Interviewer: The binder, an antibody Fv, covers a helix, two strands with their connecting loop, and an N-terminal stretch of a site-specific adenine DNA methyltransferase from an unclassified Caudoviricetes virus.

The target, possibly a single domain, is: MVTAQGELRFLGGIMDKLWKIADAMKRAAERDSHAGLYAEREDLASEISRYESWEDEGQRYGEPKPERPTLKSVNDALKFHGYKWNARSGEVVKA

The starting design is: VH: QVQLLQSGAELVRPGASVTLSCKASGYNFTKSSVHWVKQTPVRGLDWIGAFYLYIDSPASNQKVKGRAILTADKSSSTAYMELRSLTSEDSAVYYCTRFEYDPEEDVWGTGTTVTVSS VL: DVLMTQTPLSLPVSLGGQASISCRSSQSVVDSDGTNELEWYLQKPGQSPKLLIYKGSNRLSGVPDRFSGSGSGTDFTLKISRVETEDLGVYYCFQALHEPFTFGGGTKLEIK

Computed backbone of the complex, before any changes:
């Protein structure tokens, strides 16, 4: 559904959203001193970066496409650690 | 005191571009987000998008989608929205805002009126 | 996109009367933890919007208890008892679960 401002509307792409969540995970892990969440965030950031590198350079050299995390996989990982993504605030909070 | 101060009113011609600013004070701008909301008398409030200041990647600070370009300058604690290819439908009051998990901590800007006329 | 339909568009009331505003969403606004990510705002002329109710029914600090939010899922209601002149303005519902976040079309509360 397109609003009256559909052409003006700015929605970041999936990569922007994944980085936003990774950043929020880091803030939450530091706030709560949660090593598991911190490790999860580092894994997510690594996966995003590898996918971005492949998009920028690797596909030109025929490298296999790396897996990109999905919103579902990230939400499942958060839930495993007792957290959730809050879309309104852009923060990761305890569930 | 926590506040978002927005730039003054803009009178612009159709087809032109305008850049609106939103200056934060009284909190840590670099660990937050800025949301933009448009308001017209006919359509009311409409959420445009957000720019997230705390990004752990080397990615650009500039985001471009549709006719809006969202940027920020961390050294001046200022967020920007550039509106391109303006039409009379873009005449509105534009707010910047910070949504928090605890809504008691939300902040709304003062609003900027944009008038597009020939 | 989640369509938020408010009724009525204009609501004349007598001072001291009661007002009721409906908001329906085209999709559920219930988060995974069972909370309703639905808000009610009031905007008075010349001012920024002000949050009154969050998560469907929670009043923000300083909001009088004559404001009451109810509902769940896709159907929500804001009720205002003993309407005062300070309550006049435009009310908006807002969902903040599904990007793009969306407002209702607004309900203008005015004196009869």
């Amino acid at each position: 559904m397109v609003t009256a401002q559909g052409e003006l509307r700015f929605l970041g792409g999936i990569m922007d959203k994944l980085w936003k969540i990774a950043d929020a995970m880091k803030r939450a892990a530091e706030r709560d001193s949660h090593a598991g969440l911190y490790a999860e965030r580092e894994d997510l950031a690594s996966e995003i970066s590898r996918y971005e590198s492949w998009e920028d350079e690797g596909q030109r050299y025929g490298e296999p496409k790396p897996e990109r995390p999905t919103l579902k996989s990230v939400n499942d990982a958060l839930k495993f650690h007792g957290y959730k993504w809050n879309a309104r605030s852009g923060e990761v909070v305890k569930a | 005191q926590v506040q978002l101060l927005q730039s003054g009113a803009e009178l612009v011609r159709p087809g032109a571009s305008v850049t609106l600013s939103c200056k934060a004070s009284g909190y840590n701008f670099t660990k937050s987000s800025v949301h933009w909301v448009k308001q017209t008398p006919v359509r009311g409030l409409d959420w445009i998008g957000a720019f997230y200041l705390y990004i752990d990647s080397p990615a650009s600070n500039q985001k471009v989608k549709g006719r809006a370009i969202l940027t920020a300058d961390k050294s001046s604690s200022t967020a920007y929205m550039e509106l391109r290819s303006l039409t009379s439908e873009d005449s509105a009051v534009y707010y910047c805002t910070r949504f928090e998990y605890d809504p008691e901590e939300d902040v709304w800007g003062t609003g900027t009126t944009v008038t597009v006329s020939s | 996109d989640v369509l938020m339909t408010q009724t009525p568009l204009s609501l004349p009331v007598s001072l001291g009367g009661q007002a009721s505003i409906s908001c329906r969403s085209s999709q559920s606004v219930v988060d995974s933890d069972g909370t309703n990510e639905l808000e009610w705002y009031l905007q008075k002329p010349g001012q920024s919007p002000k949050l009154l109710i969050y998560k469907g029914s929670n009043r923000l600090s300083g909001v009088p208890d004559r404001f009451s939010g109810s509902g769940s899922g896709t159907d929500f209601t804001l009720k205002i008892s003993r309407v005062e002149t300070e309550d006049l303005g435009v009310y908006y519902c807002f969902q903040a679960l599904h990007e793009p976040f969306t407002f209702g079309g607004g309900t203008k509360l005015e004196i009869k």

Designer: Every structure and outcome here is computed, and nothing is measured. Numbering runs sequentially along each chain.

Interviewer: What does K to E at heavy position 31 do?

Designer: This CDR-H1 lysine grazes target R27. Computed binding stays about level. The glutamate only brushes target R27 and E91, and the pose shifts, losing some framework contacts with target L8 and F10. The start remains the running best.

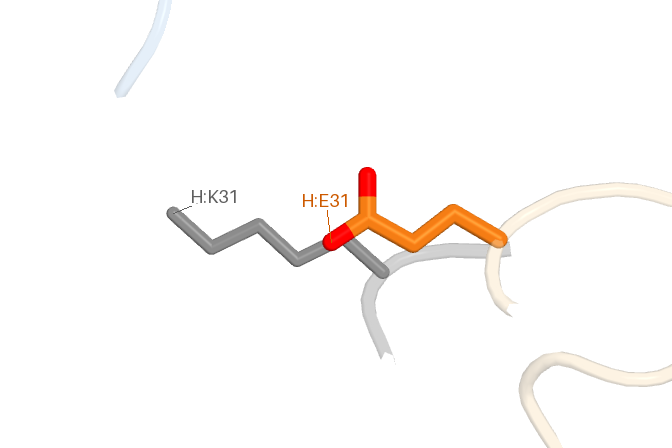
Heavy K31E, with the old side chain gray and the new one orange; target residues, blue in these close-ups, are too distant to appear. These views use one predicted model apiece and draw its polar contacts as dashes; only those that persist from model to model count as bonds in the text.

Interviewer: And E to T at light 37, with E to W at light 39?

Designer: In CDR-L1, E37 skims target N86 and R88, while E39 packs against R88 and forms a salt bridge with it. The pair is predicted to impair binding severely. No reliable pose emerges. Losing the bridge is a plausible cause, but neither mutation is isolated.

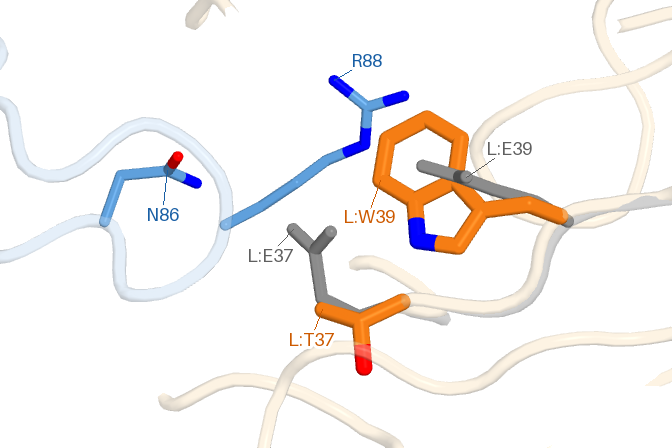
Light E37T and E39W, laid onto the earlier pose, with target N86 and R88.

Interviewer: What about E to P at light 39, with F to Y at light 101?

Designer: E39 pairs with target R88, and F101 in CDR-L3 rests against target A87 and R88. Computed binding goes down sharply, leaving the pose uncertain. Both variants at 39 remove the acid, which suggests it matters, though the tyrosine could contribute here.

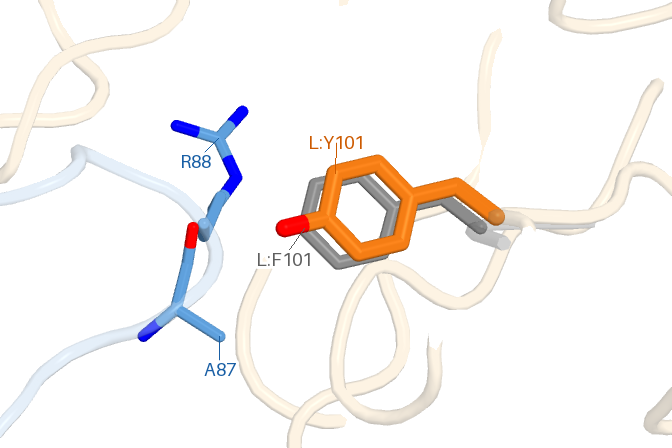
Light F101Y, laid onto the earlier pose, with target A87 and R88.

Interviewer: How does I to L at heavy 55 fare?

Designer: This CDR-H2 isoleucine just reaches target D23. The variant scores about the same as the running best. Leucine packs against target K20 and D23, so either aliphatic shape seems acceptable. Isoleucine stays.

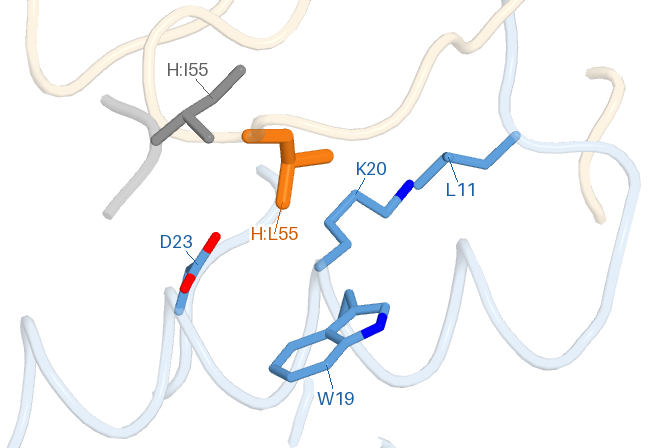
Heavy I55L, with the old binder laid onto the new pose, near target L11, W19, K20 and D23.

Interviewer: And E to A at heavy 100?

Designer: E100 in CDR-H3 hydrogen-bonds to target R88 through its own backbone. Predicted affinity holds steady, and the mutation is not kept. The pose shifts, but alanine makes the same bond, which probably explains why the side chain is dispensable.

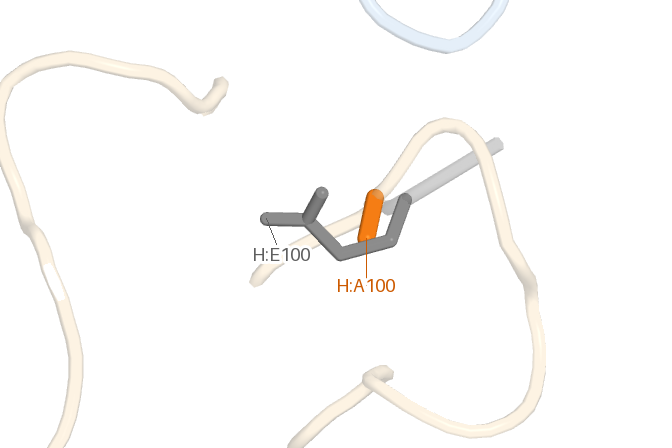
Heavy E100A, with the old binder laid onto the new pose and no target residue close enough to draw.

Interviewer: What happens with Y to K at heavy 52?

Designer: The CDR-H2 tyrosine lies against target K20 and G90. Computed binding hardly moves, so the running best stands. Lysine finds no lasting contact in a shifted pose, suggesting the ring contributes little at this stage.

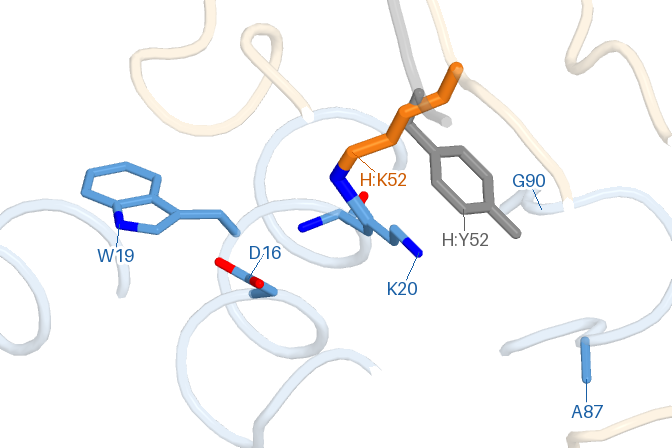
Heavy Y52K with target D16, W19, K20, A87 and G90.

Interviewer: And D to Y at heavy 106?

Designer: This CDR-H3 aspartate makes a salt bridge with target R88. The mutation is expected to reduce affinity. Its pose is unresolved, but a bulky, neutral ring presumably cannot replace that charge pair.

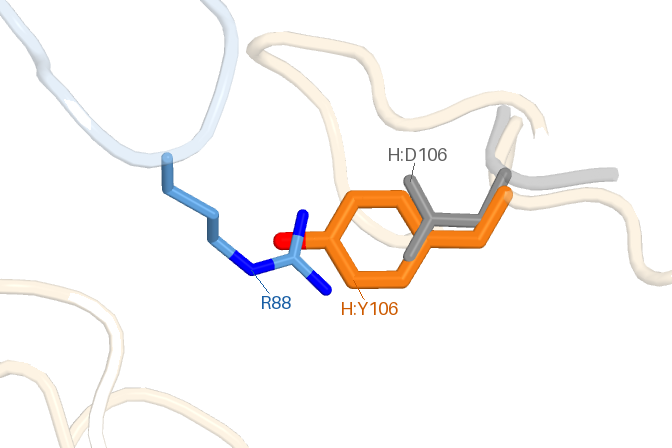
Heavy D106Y, laid onto the earlier pose, with target R88.

Interviewer: What of D to Q at heavy 56, with E to L at light 99?

Designer: Heavy D56 in CDR-H2 grazes target D23, and light E99 in CDR-L3 forms a salt bridge with target K20. Together the mutations score below the running best, with no dependable pose. Leucine cannot pair with a lysine's charge, though either change could be responsible.

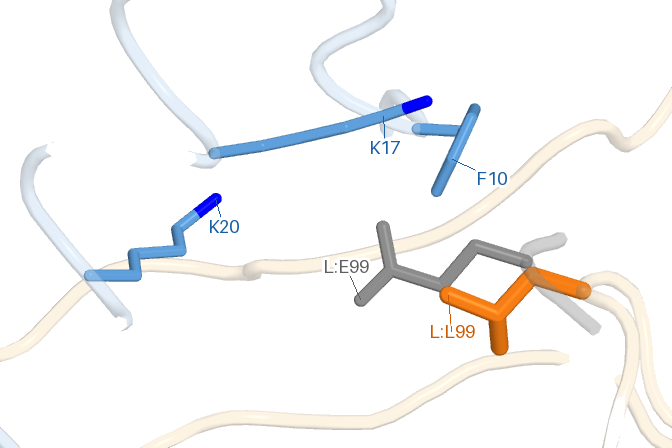
Light E99L with target F10, K17 and K20.

Interviewer: And P to G at heavy 103?

Designer: The proline packs against target R88 from CDR-H3. Glycine is predicted to destabilize the complex greatly. No trustworthy pose remains; removing the ring may both take away a packing surface and loosen the loop.

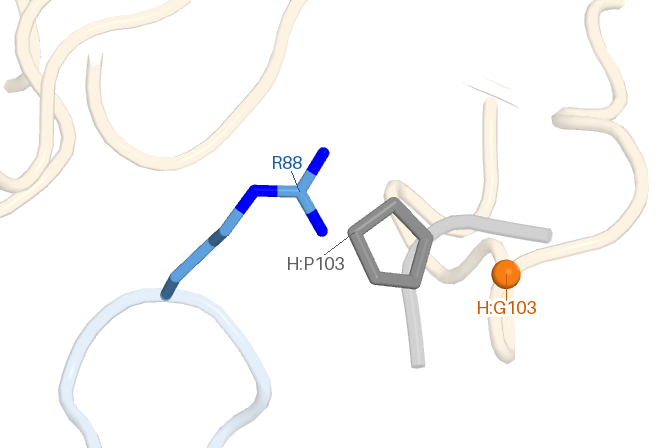
Heavy P103G, laid onto the earlier pose, with target R88.

Interviewer: What about D to E at heavy 106?

Designer: Again, the aspartate pairs with target R88. The variant scores far below the running best, and its placement is uncertain. Glutamate keeps the charge but is one carbon longer. Taken with the tyrosine result, this suggests the site needs a short acid.

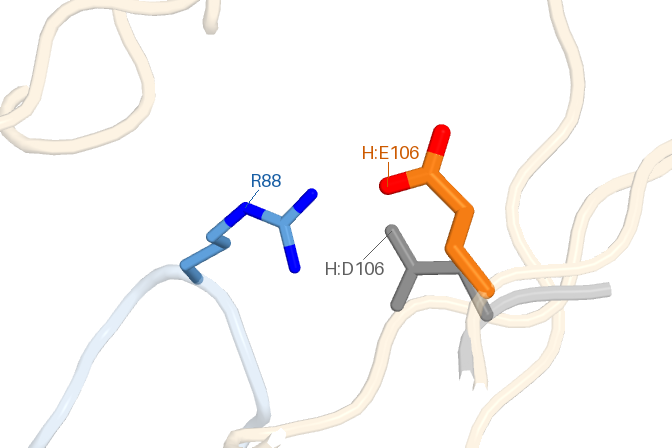
Heavy D106E, laid onto the earlier pose, with target R88.

Interviewer: And D to W at light 31?

Designer: This CDR-L1 aspartate has only glancing contact with target K84. Predicted binding falls steeply, with no credible pose. So faint a contact does not explain that; tryptophan may crowd the site or distort the loop.

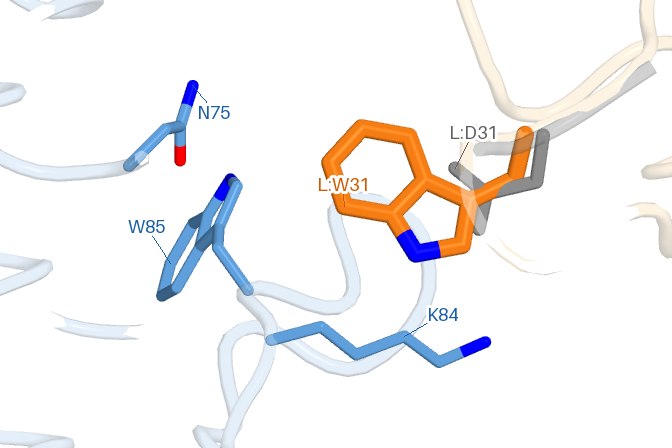
Light D31W, laid onto the earlier pose, with target N75, K84 and W85.

Interviewer: How about D to S at light 33?

Designer: D33, in the same loop, packs against target K84 and forms a salt bridge with it. Serine is expected to enhance affinity, and this becomes the running best. It hydrogen-bonds to K84, while light E37 gains a hydrogen bond to target N86. Perhaps the smaller side chain lets the loop settle better.

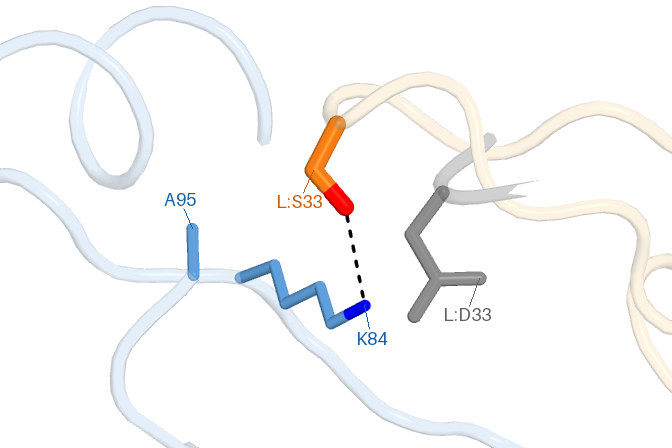
Light D33S with target K84 and A95.

Interviewer: And T to D at light 35?

Designer: This CDR-L1 threonine scarcely reaches target K84. Computed binding goes up, so D35 joins S33 in the running best. The aspartate forms a salt bridge with K84, likely outweighing the like charge of light K55, now nearby. Heavy S60 also gains backbone hydrogen bonds to target D16 and K20.

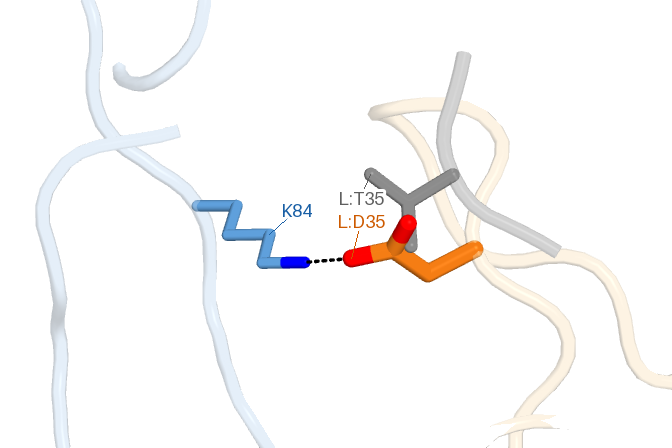
Light T35D with target K84.

Interviewer: What does K to E at heavy 31 do in this background?

Designer: Here the lysine has no stable target contact. The mutation is predicted to impair binding heavily and is dropped. The binder adopts a different pose, with the glutamate brushing target I14, K17 and L71. Local contacts do not explain why a previously neutral change now costs so much.

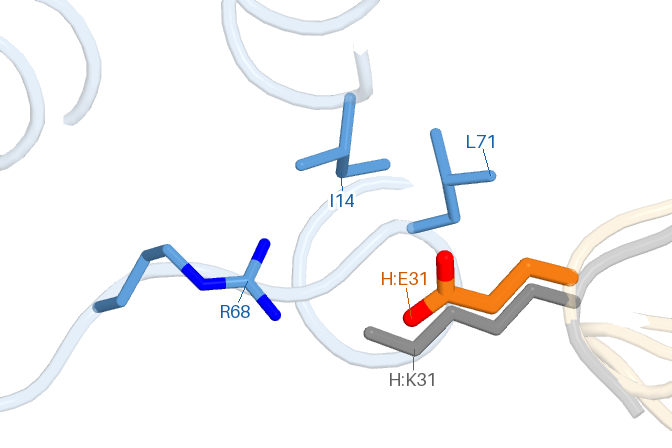
Heavy K31E, with the old binder laid onto the new pose, near target I14, R68 and L71.

Interviewer: And K to E at heavy 31, with Y to R at heavy 54?

Designer: K31 has no steady partner, while Y54 in CDR-H2 leans on target R27. The pair is predicted to stabilize the complex, and both enter the running best. E31 forms a salt bridge with R27. R54 packs against R27, hydrogen-bonds to it through the backbone, pairs with target E91 and bonds to the backbone of target S89. As the pose shifts, heavy S33 and H35 bond to the backbone of target R88, while contacts with target W19 and D23 are lost. The new charges seem to complement R27 and E91 jointly. E31 evidently needs R54 here, but R54 is never tried alone.

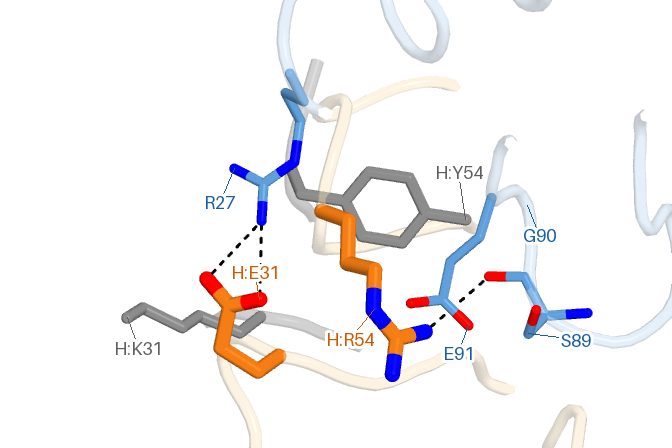
Heavy Y54R and K31E, with the old binder laid onto the new pose, near target R27, S89, G90 and E91.

Interviewer: What about P to T at heavy 58?

Designer: The backbone of this CDR-H2 proline hydrogen-bonds to target K20. Computed binding is essentially unchanged, and proline stays. Threonine preserves that bond, probably explaining the tolerance, although some contacts with target R88 and R27 lapse elsewhere.

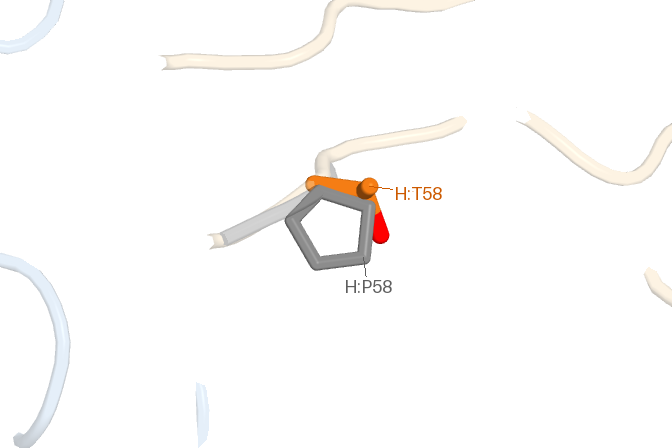
Heavy P58T, with no target residue near enough to draw.

Interviewer: And Y to H at heavy 52, with D to T at heavy 106?

Designer: Y52 now packs against target K20, W85, A87, S89 and G90, and bonds to the backbone of A87. D106 still pairs with target R88. The combination is expected to reduce affinity drastically. In a shifted pose, histidine retains only S89 and G90, and threonine loses hold of the target. Earlier results make the missing aspartate a likely cause, but the smaller ring may share the blame.

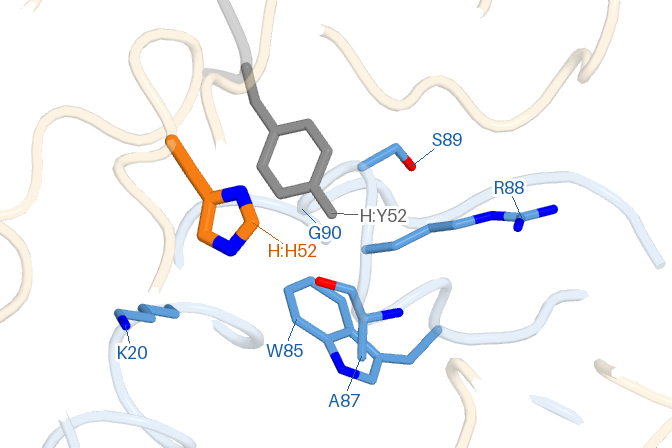
Heavy Y52H with target K20, W85, A87, R88, S89 and G90.

Interviewer: Which design comes out on top?

Designer: The one combining light D33S and T35D with heavy K31E and Y54R. It scores far above the start, with a confidently predicted interface.

Its sequence is: VH: QVQLLQSGAELVRPGASVTLSCKASGYNFTESSVHWVKQTPVRGLDWIGAFYLRIDSPASNQKVKGRAILTADKSSSTAYMELRSLTSEDSAVYYCTRFEYDPEEDVWGTGTTVTVSS VL: DVLMTQTPLSLPVSLGGQASISCRSSQSVVDSSGDNELEWYLQKPGQSPKLLIYKGSNRLSGVPDRFSGSGSGTDFTLKISRVETEDLGVYYCFQALHEPFTFGGGTKLEIK

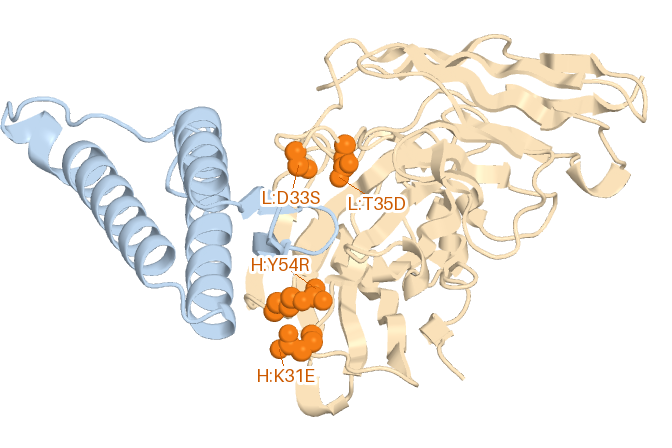
The whole final complex, target pale blue and binder pale orange, with side chains that differ from the start as orange spheres.

Interviewer: So what does this target want from a binder?

Designer: The predictions favor enclosing target R88 with acids and packing surfaces: a short aspartate at heavy 106, proline at heavy 103 and probably glutamate at light 39, flanked by heavy F99 and light F101. At target K84, they favor small polar and acidic side chains, namely light D31, S33 and D35. Target R27 and E91 suit the opposite charges of heavy E31 and R54 together, while heavy Y52 spans the helix and loop.

Heavy 58 and 100, which bond through their backbones, look more forgiving. The predictions argue against lengthening or neutralizing heavy D106, putting glycine at heavy 103, placing a bulky ring at light 31, or adding heavy E31 without R54.